Side-chain swaps in a minibinder against a Comamonas DUF4157 protein

A tryptophan on a helix of the target was the landmark of the site, which also took in a second tryptophan, several arginines and some short stretches of strand. The target was a DUF4157 domain-containing protein from Comamonas, possibly just one domain of it, and the binder was a helical protein of 64 residues. All structures and changes in binding here came from computation, and none from measurement.

Target sequence: MRLYLRRLGDTRRALSFNGGFVSMPALCFAASDPRQCLRLGDPLVAGWLAHEAFHHWQRLQGRAVTRQALGLQWRFWCHGINPYAYTPSASPVELLAQFQQAQVEQQAQMWQDAVMADIAWRQAGPGAERERLAAAAQRWHAVLHWVQQQGASHRGLPVP

Starting binder: MSKEEKELKKEIRRVMKTVDFKNSESAYNFYYILYLLVGLVEDGEDIEEVKKLLEEFYKKYIEK

Predicted complex (target, then binder):
């Protein structure tokens, strides 16, 4: 997967392209070396990359991501149906089932949210804030574990 | 890629360069749609269908 620094155009999202490259806004890169270092310590930057990398995985699994995303965007424009919105299930097992059944944009958004929650928890110093973040990250434990296993097995299931 | 596919991709990318983000949430959505249409061309989708979709989304964008 190749990364491109986007200096012009959309500044609010990453974009993935067929052929496995991802265009990231300049603000996602370290100011001292914008050509080489993503600020992956920032959960938002890591989350945006995770979202687009997940679309790459979906394409590798033979899903028609581009056409499905276009259809979802058409419904958003015409009917206000937000393709990224979901109500997370309360239990990790139910959330994993929900994740596995989600449409392409919702699934990538759920993966982004899981990655962001995990990073925020791992970066918190000891204390009450870390304990609160651990509870939030625990919600995603089954999704995080399952996706990791799919990357190791190559069984045609989503991985970042 | 056929000559027609290359020309359509160029046209879509030219339109993408003209999008003004400053006063419109619709501009971000339209830019993403243009990006997806380039993706359809690269995937080898029916050129006439992509042209039709481009016209429909452009018309809707102008009306907003």
């Amino acid at each position: 997967m190749r990364l491109y620094l986007r200096r012009l155009g959309d500044t609010r999202r990453a974009l993935s392209f067929n052929g496995g490259f991802v265009s990231m806004p300049a603000l996602c890169f370290a100011a001292s070396d914008p050509r080489q270092c993503l600020r992956l310590g920032d959960p938002l930057v890591a989350g945006w990359l995770a979202h687009e990398a997940f679309h790459h995985w979906q394409r590798l699994q033979g899903r028609a991501v581009t056409r499905q995303a276009l259809g979802l965007q058409w419904r958003f424009w015409c009917h206000g149906i937000n393709p990224y919105a979901y109500t997370p299930s309360a239990s990790p097992v139910e959330l994993l089932a929900q994740f596995q059944q989600a449409q392409v944009e919702q699934q990538a958004q759920m993966w982004q949210d899981a990655v962001m929650a995990d990073i925020a928890w791992r970066q918190a110093g000891p204390g009450a804030e870390r304990e609160r973040l651990a509870a939030a990250a625990q919600r995603w434990h089954a999704v995080l574990h399952w996706v990791q296993q799919q990357g190791a097995s190559h069984r045609g299931l989503p991985v970042p | 890629m056929s000559k027609e596919e290359k020309e359509l991709k160029k046209e879509i990318r030219r339109v993408m360069k003209t999008v003004d983000f400053k006063n419109s949430e619709s501009a971000y959505n339209f830019y993403y749609i243009l990006y997806l249409l380039v993706g359809l061309v690269e995937d080898g989708e029916d050129i006439e269908e992509v042209k039709k979709l481009l016209e429909e989304f452009y018309k809707k964008y102008i009306e907003k």

The landmark was target W77. Binder helix 2 ran from it past target L70 toward T66 and N18, while binder helix 3 lay against target W74 and W77. Each design was built on the best so far, called the working design, and compared with it.

The first design was Y32W. In helix 2, binder Y32 had rested on target R13, L15 and Q73 and hydrogen-bonded to E105. The swap was predicted to diminish binding and was dropped. Tryptophan kept target R13 and L15 but lost Q73 and E105, and although binder Y28 gained hydrogen bonds, Y31 and Y35 lost some packing. The larger ring probably fitted this spot poorly.

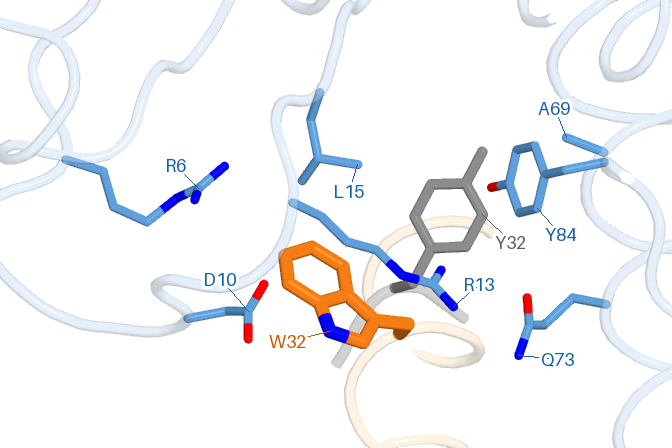
Y32W, with the old side chain in gray, the new one in orange and target residues, including R13, L15 and Q73, in blue. Here and below, any dashes link polar atoms that lie close in one sampled model; the text goes by what most predictions agree on, which may be fewer bonds.

E42A shortened a helix 2 glutamate that only grazed target N18. It was computed to be unfavorable, and the model could not place the binder with confidence. So marginal a contact did not explain the loss.

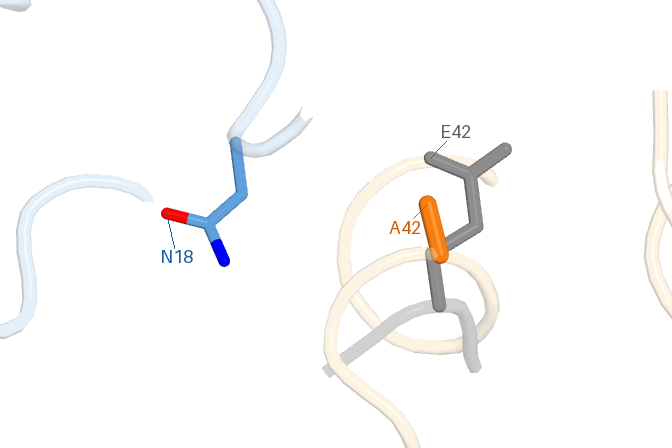
E42A beside target N18.

In helix 3, E56D trimmed a glutamate at the fringe of target W74. Predicted binding stayed about level, so the swap was not kept. Aspartate settled against W74 with the same charge and no evident benefit.

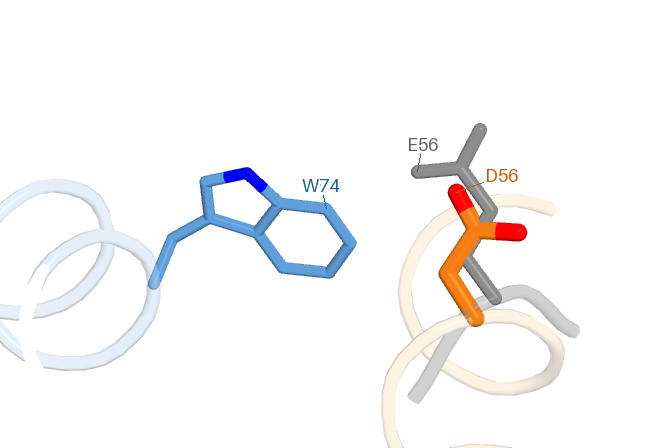
E56D beside target W74.

F57K replaced a helix 3 phenylalanine that lay on target L70 and W74. This was predicted to diminish binding sharply. No reliable pose emerged, plausibly because a charged, flexible chain could not substitute for a flat ring on a hydrophobic surface.

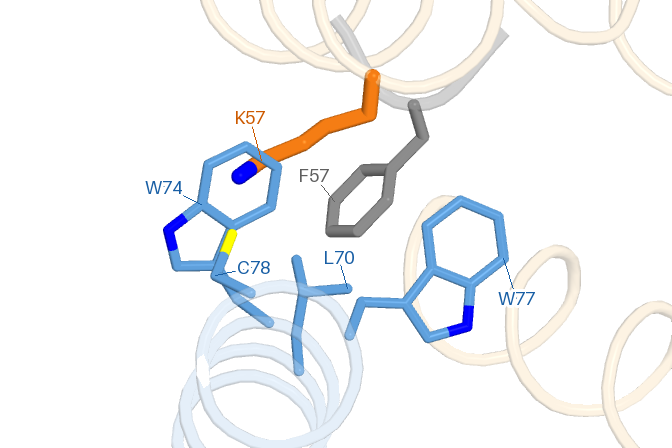
F57K laid onto the earlier design's pose, with target L70, W74, W77 and C78.

S26R+D43E changed opposite ends of helix 2, where binder S26 brushed target W77 and D43 hydrogen-bonded to target N18. The pair was predicted to boost binding and became the working design. R26 still only brushed W77, but E43 packed against and hydrogen-bonded to both N18 and T66, and binder Y32 added packing on target E105. Glutamate's extra reach was a likely contributor, though neither swap was tested alone.

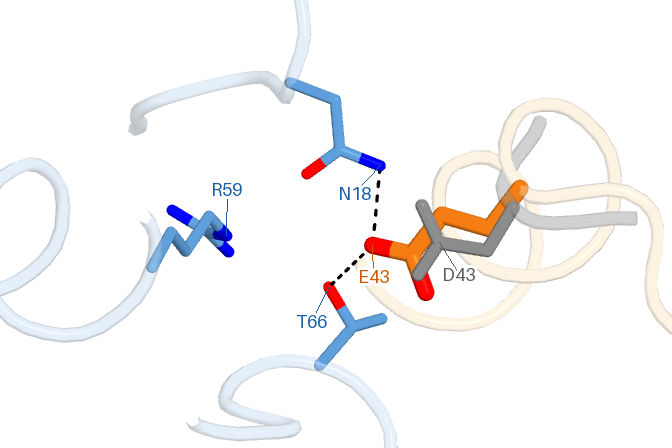
D43E with target N18, R59 and T66.

I33W+L36H altered the middle of helix 2. Binder I33 had sat on target Q73 and W77, and L36 on target T66, A69 and L70. The result was computed to be strongly unfavorable, with no dependable pose. Tryptophan may have crowded the interface, or polar histidine may have suited the largely nonpolar patch badly.

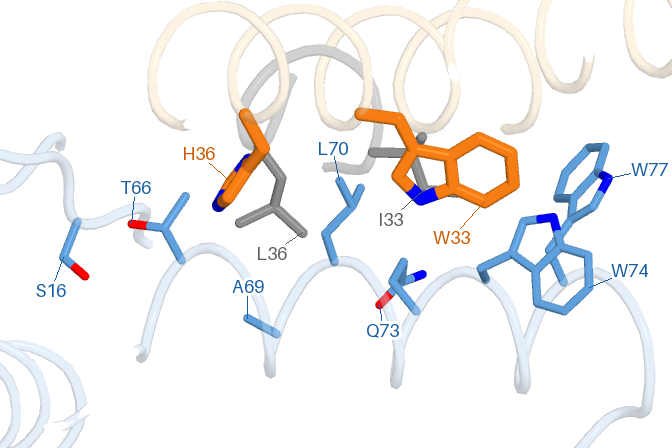
I33W+L36H with target T66, A69, L70, Q73, W74 and W77.

Binder K60, in helix 3, leaned on target W74 and W77 before the swap K60R. The prediction hardly moved, and lysine stayed. Arginine traded W74 for target C78 while keeping W77, suggesting that either long, positive side chain could serve.

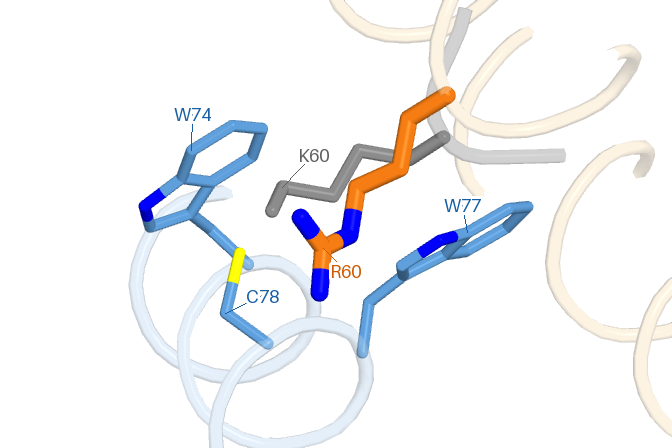
K60R with target W74, W77 and C78.

Y32L+E45Q changed the tyrosine that touched target R13, L15, Q73 and E105, along with a loop glutamate salt-bridged to target R67. Together they were predicted to diminish binding. L32 retained only R13, Q45 made a neutral hydrogen bond to R67, and binder I33 and L36 each lost some packing. Either the reduced coverage or the missing charge could have been responsible.

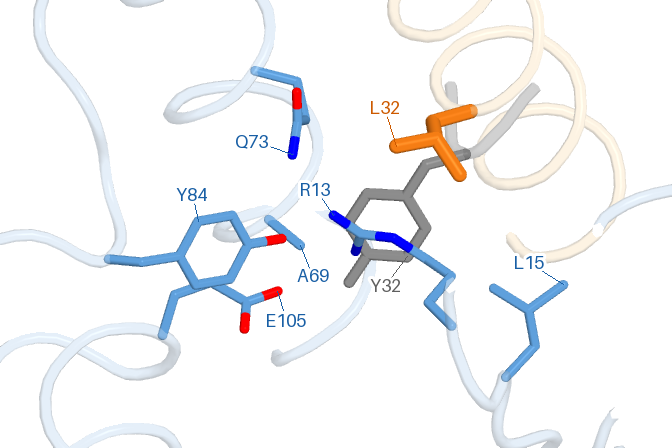
Y32L with target R13, L15, Q73 and E105.

E49Q neutralized a helix 3 glutamate that also formed a salt bridge with target R67. Computed binding was essentially unchanged, and the working design stood. Q49 made no lasting contact, so this bridge appeared dispensable, perhaps because binder E45 could still pair with the arginine.

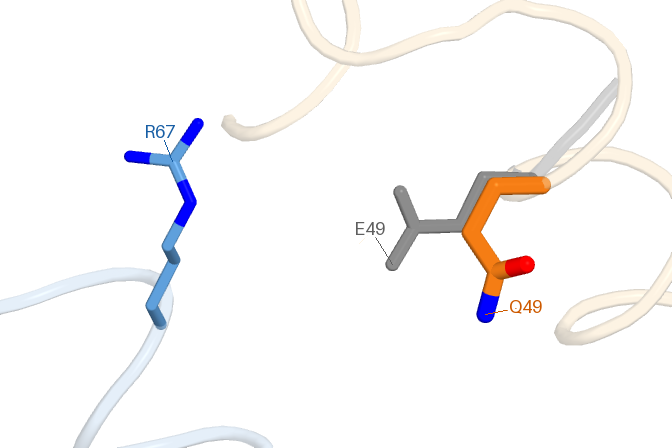
E49Q beside target R67.

E43I went back to the binder glutamate hydrogen-bonded to target N18 and T66. A large loss of binding was predicted. Isoleucine held no stable contact with the target, as might be expected of a branched hydrocarbon unable to hydrogen-bond at a polar edge.

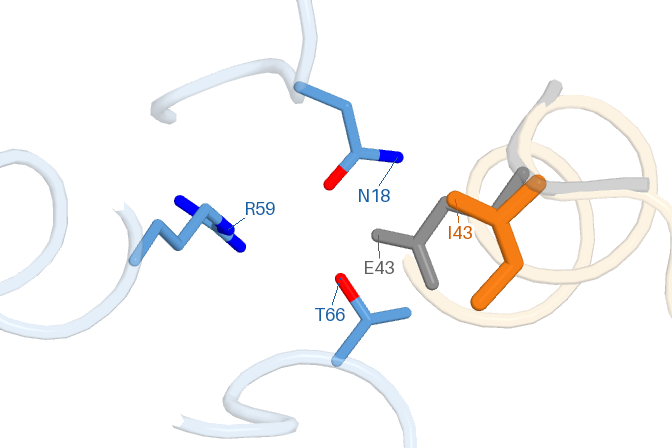
E43I with target N18, R59 and T66.

L36M+E43Q made milder chemical changes to the leucine on target T66, A69 and L70 and the glutamate on target N18 and T66. The combination was computed to be highly unfavorable, and its placement was uncertain. Leucine's shape or glutamate's charge may have mattered, but the paired swaps could not separate them.

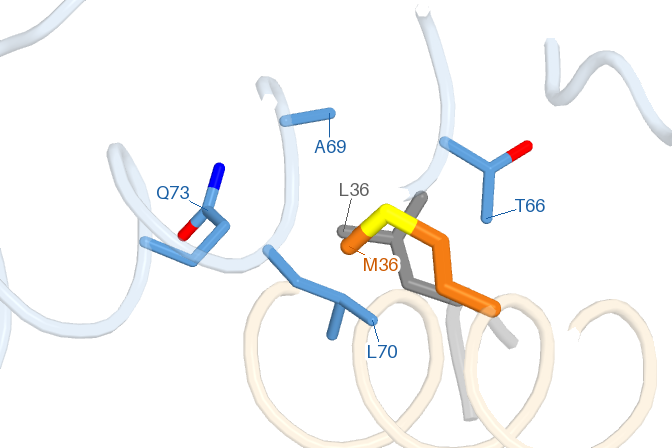
L36M with target T66, A69, L70 and Q73.

Y61R replaced a tyrosine resting on target W77 near the end of helix 3. It was computed to be favorable and was carried forward. Arginine also lay on W77, binder R26 gained a hydrogen bond to that residue's backbone, and binder K60 reached target C78. Some contacts elsewhere lapsed, including the salt bridge from binder E25 to target R12. A positive group can interact well with an aromatic face, which may explain the gain, as may the tighter fit of its neighbors.

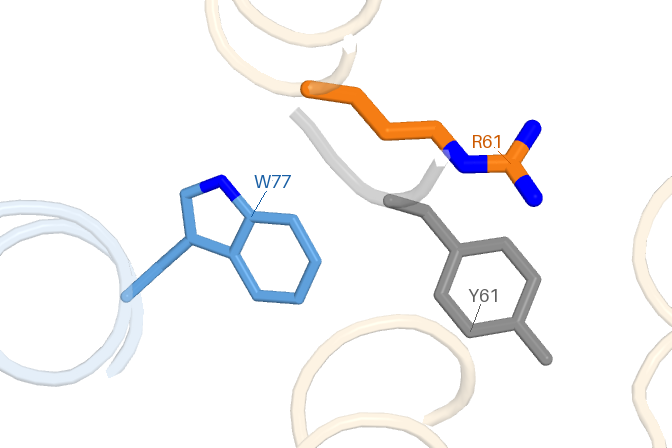
Y61R beside target W77.

In R26M+E45K, the swaps fell on the arginine now bonded to the target W77 backbone and the glutamate paired with target R67. They were predicted to diminish binding severely, leaving no trustworthy pose. Lysine would probably repel R67, and methionine could not make arginine's hydrogen bond, so either might have contributed.

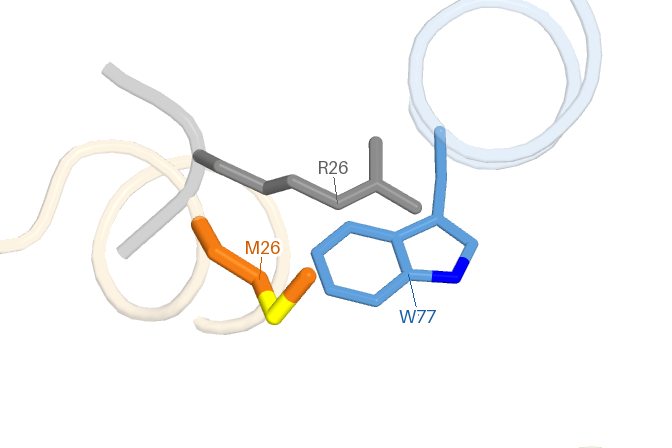
R26M laid onto the earlier design's pose, beside target W77.

F30Q+K64Q exchanged a helix 2 phenylalanine lying on target W77 and the binder's terminal lysine, which had no consistent contact. This design was predicted to boost binding and took over as the working design. Both glutamines packed on W77, and Q64 hydrogen-bonded to it. Binder I33 gained target W74 and K60 regained W77, while R26 lost its backbone bond. Fuller enclosure of the tryptophans seemed the likely benefit, with the credit undivided between the swaps.

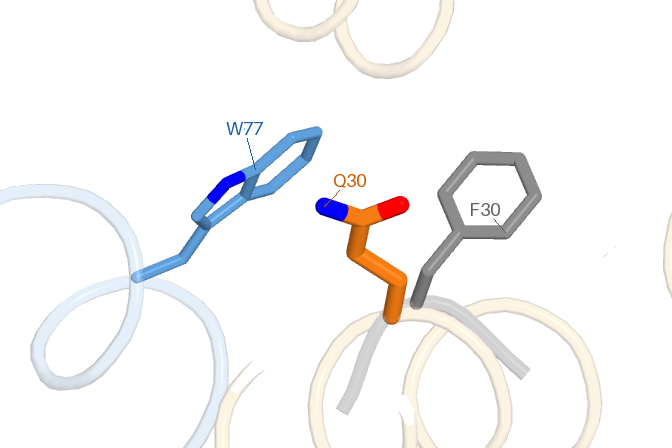
F30Q beside target W77.

Y31L+K60P involved a helix 2 tyrosine just touching target L15 and the lysine spanning target W74, W77 and C78. The pair was computed to be unfavorable. Neither new residue kept a steady hold on the target, and binder F21, E25 and Y32 lost packing. Proline lacks lysine's reach and tends to disrupt helices, making it a plausible but unproven cause.

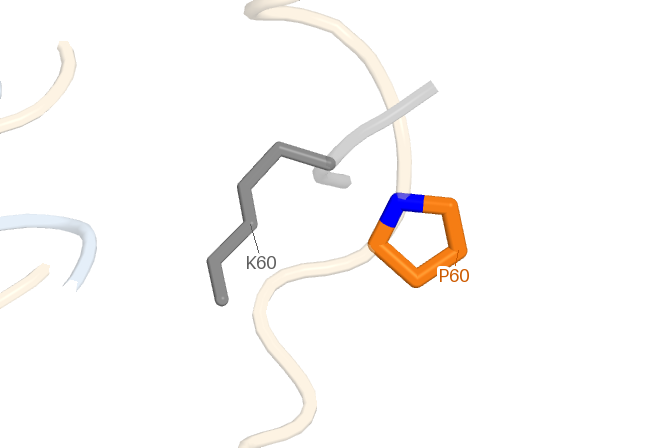
K60P, with the old binder laid onto the new pose and no target residue near enough to be drawn.

S24A+L37I changed two helix 2 residues, a serine skimming target R12 and a leucine on target L70. Predicted binding fell steeply. A24 had no stable contact and I37 still met L70, so the contacts offered little explanation. Isoleucine's branching near the backbone, or loss of the serine hydroxyl at the helix start, might have disturbed the binder.

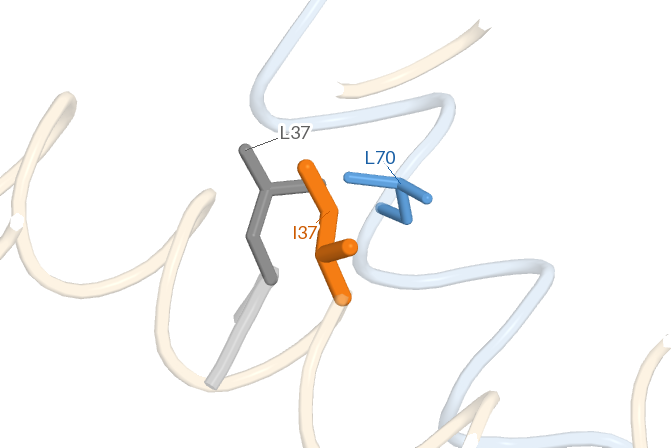
L37I beside target L70.

E56A+E63S removed two helix 3 glutamates, the first now packed on target W74 and the second without a regular partner. The computed effect was negligible, and neither swap was adopted. Alanine still touched W74 and serine stayed unengaged, so neither charge seemed necessary.

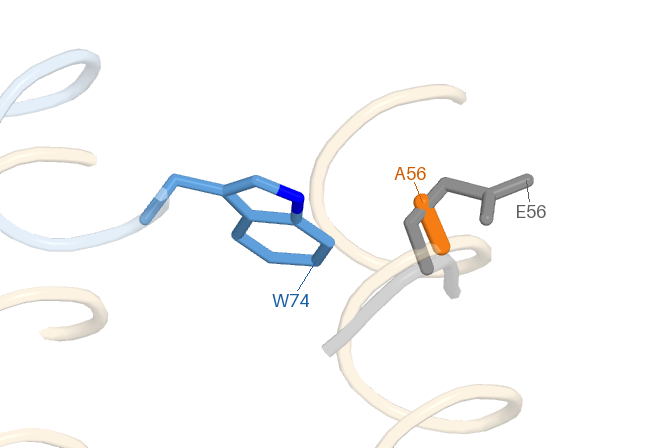
E56A beside target W74.

Y32N+Y35M replaced two helix 2 tyrosines. Binder Y32 had touched target L15 and Q73 and bonded to E105, while Y35 had covered target L15 and F17 and bonded to the S16 backbone. Binding was predicted to remain about the same, and the tyrosines were retained. N32 kept only Q73, M35 had no persistent contact, and binder E49 formed a salt bridge with target R67 again. The contacts did not account for this tolerance, but it argued against either tyrosine's hydrogen bond being essential.

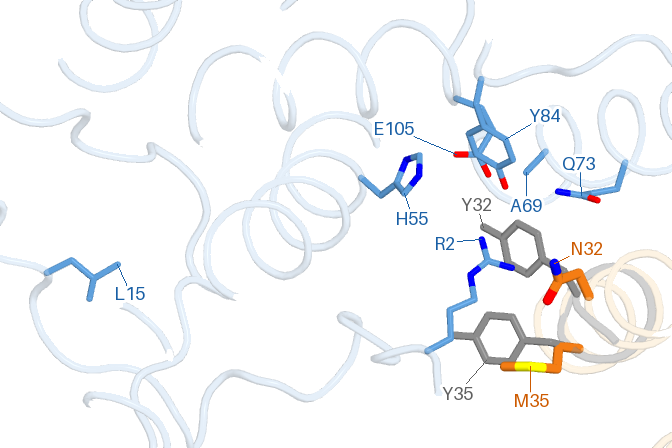
Y32N+Y35M with target L15, A69, Q73, Y84 and E105.

F21Y added a hydroxyl to a binder loop residue that packed on target D10 and bonded through its backbone to target R12. It was computed to be roughly neutral and was left out. Tyrosine hydrogen-bonded to the backbone of target G9 and D10, perhaps merely replacing bonds those groups would have made with water.

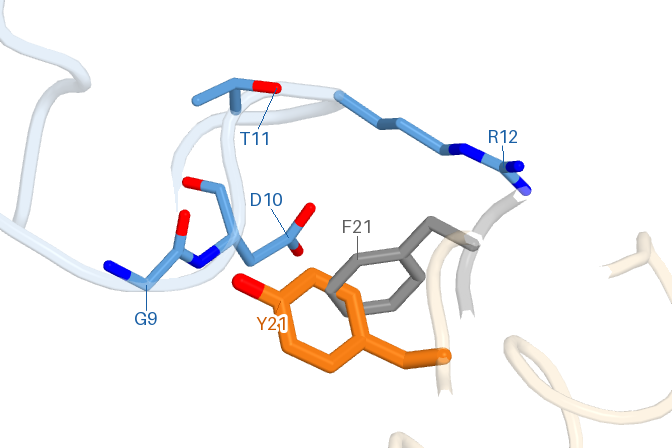
F21Y with target G9, D10, T11 and R12.

The best design overall carried S26R, F30Q, D43E, Y61R and K64Q. It had a confidently modelled interface and was predicted to bind far better than the starting binder.

Final binder: MSKEEKELKKEIRRVMKTVDFKNSERAYNQYYILYLLVGLVEEGEDIEEVKKLLEEFYKKRIEQ

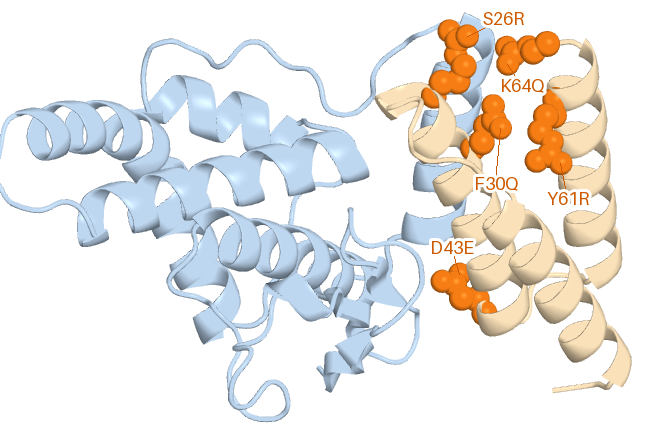
The final complex, with the target in pale blue, the binder in pale orange and side chains that differ from the start as orange spheres.

For this target, the predictions favored a hydrophobic center, with binder I33, L36, L37, L40 and F57 covering the helical face from target T66 through L70 to W77. Lysine at 57 was strongly disfavored, as was every pair of swaps touching 33, 36 or 37. Around target W77 they favored long polar or positive side chains: arginine at binder 61, lysine or arginine at 60, and glutamines at 30 and 64, tested together.

At the polar edge, the predictions favored glutamate at binder 43 for target N18 and T66, and keeping the glutamates at 42 and 45, although 45 was never changed alone. Binder 21, 49, 56 and 63 tolerated the swaps tried, as did 32 and 35 in one pairing. The choices to avoid were tryptophan at 32, alanine at 42 and isoleucine at 43 and, on evidence from paired swaps only, proline at 60 and a positive charge facing target R67.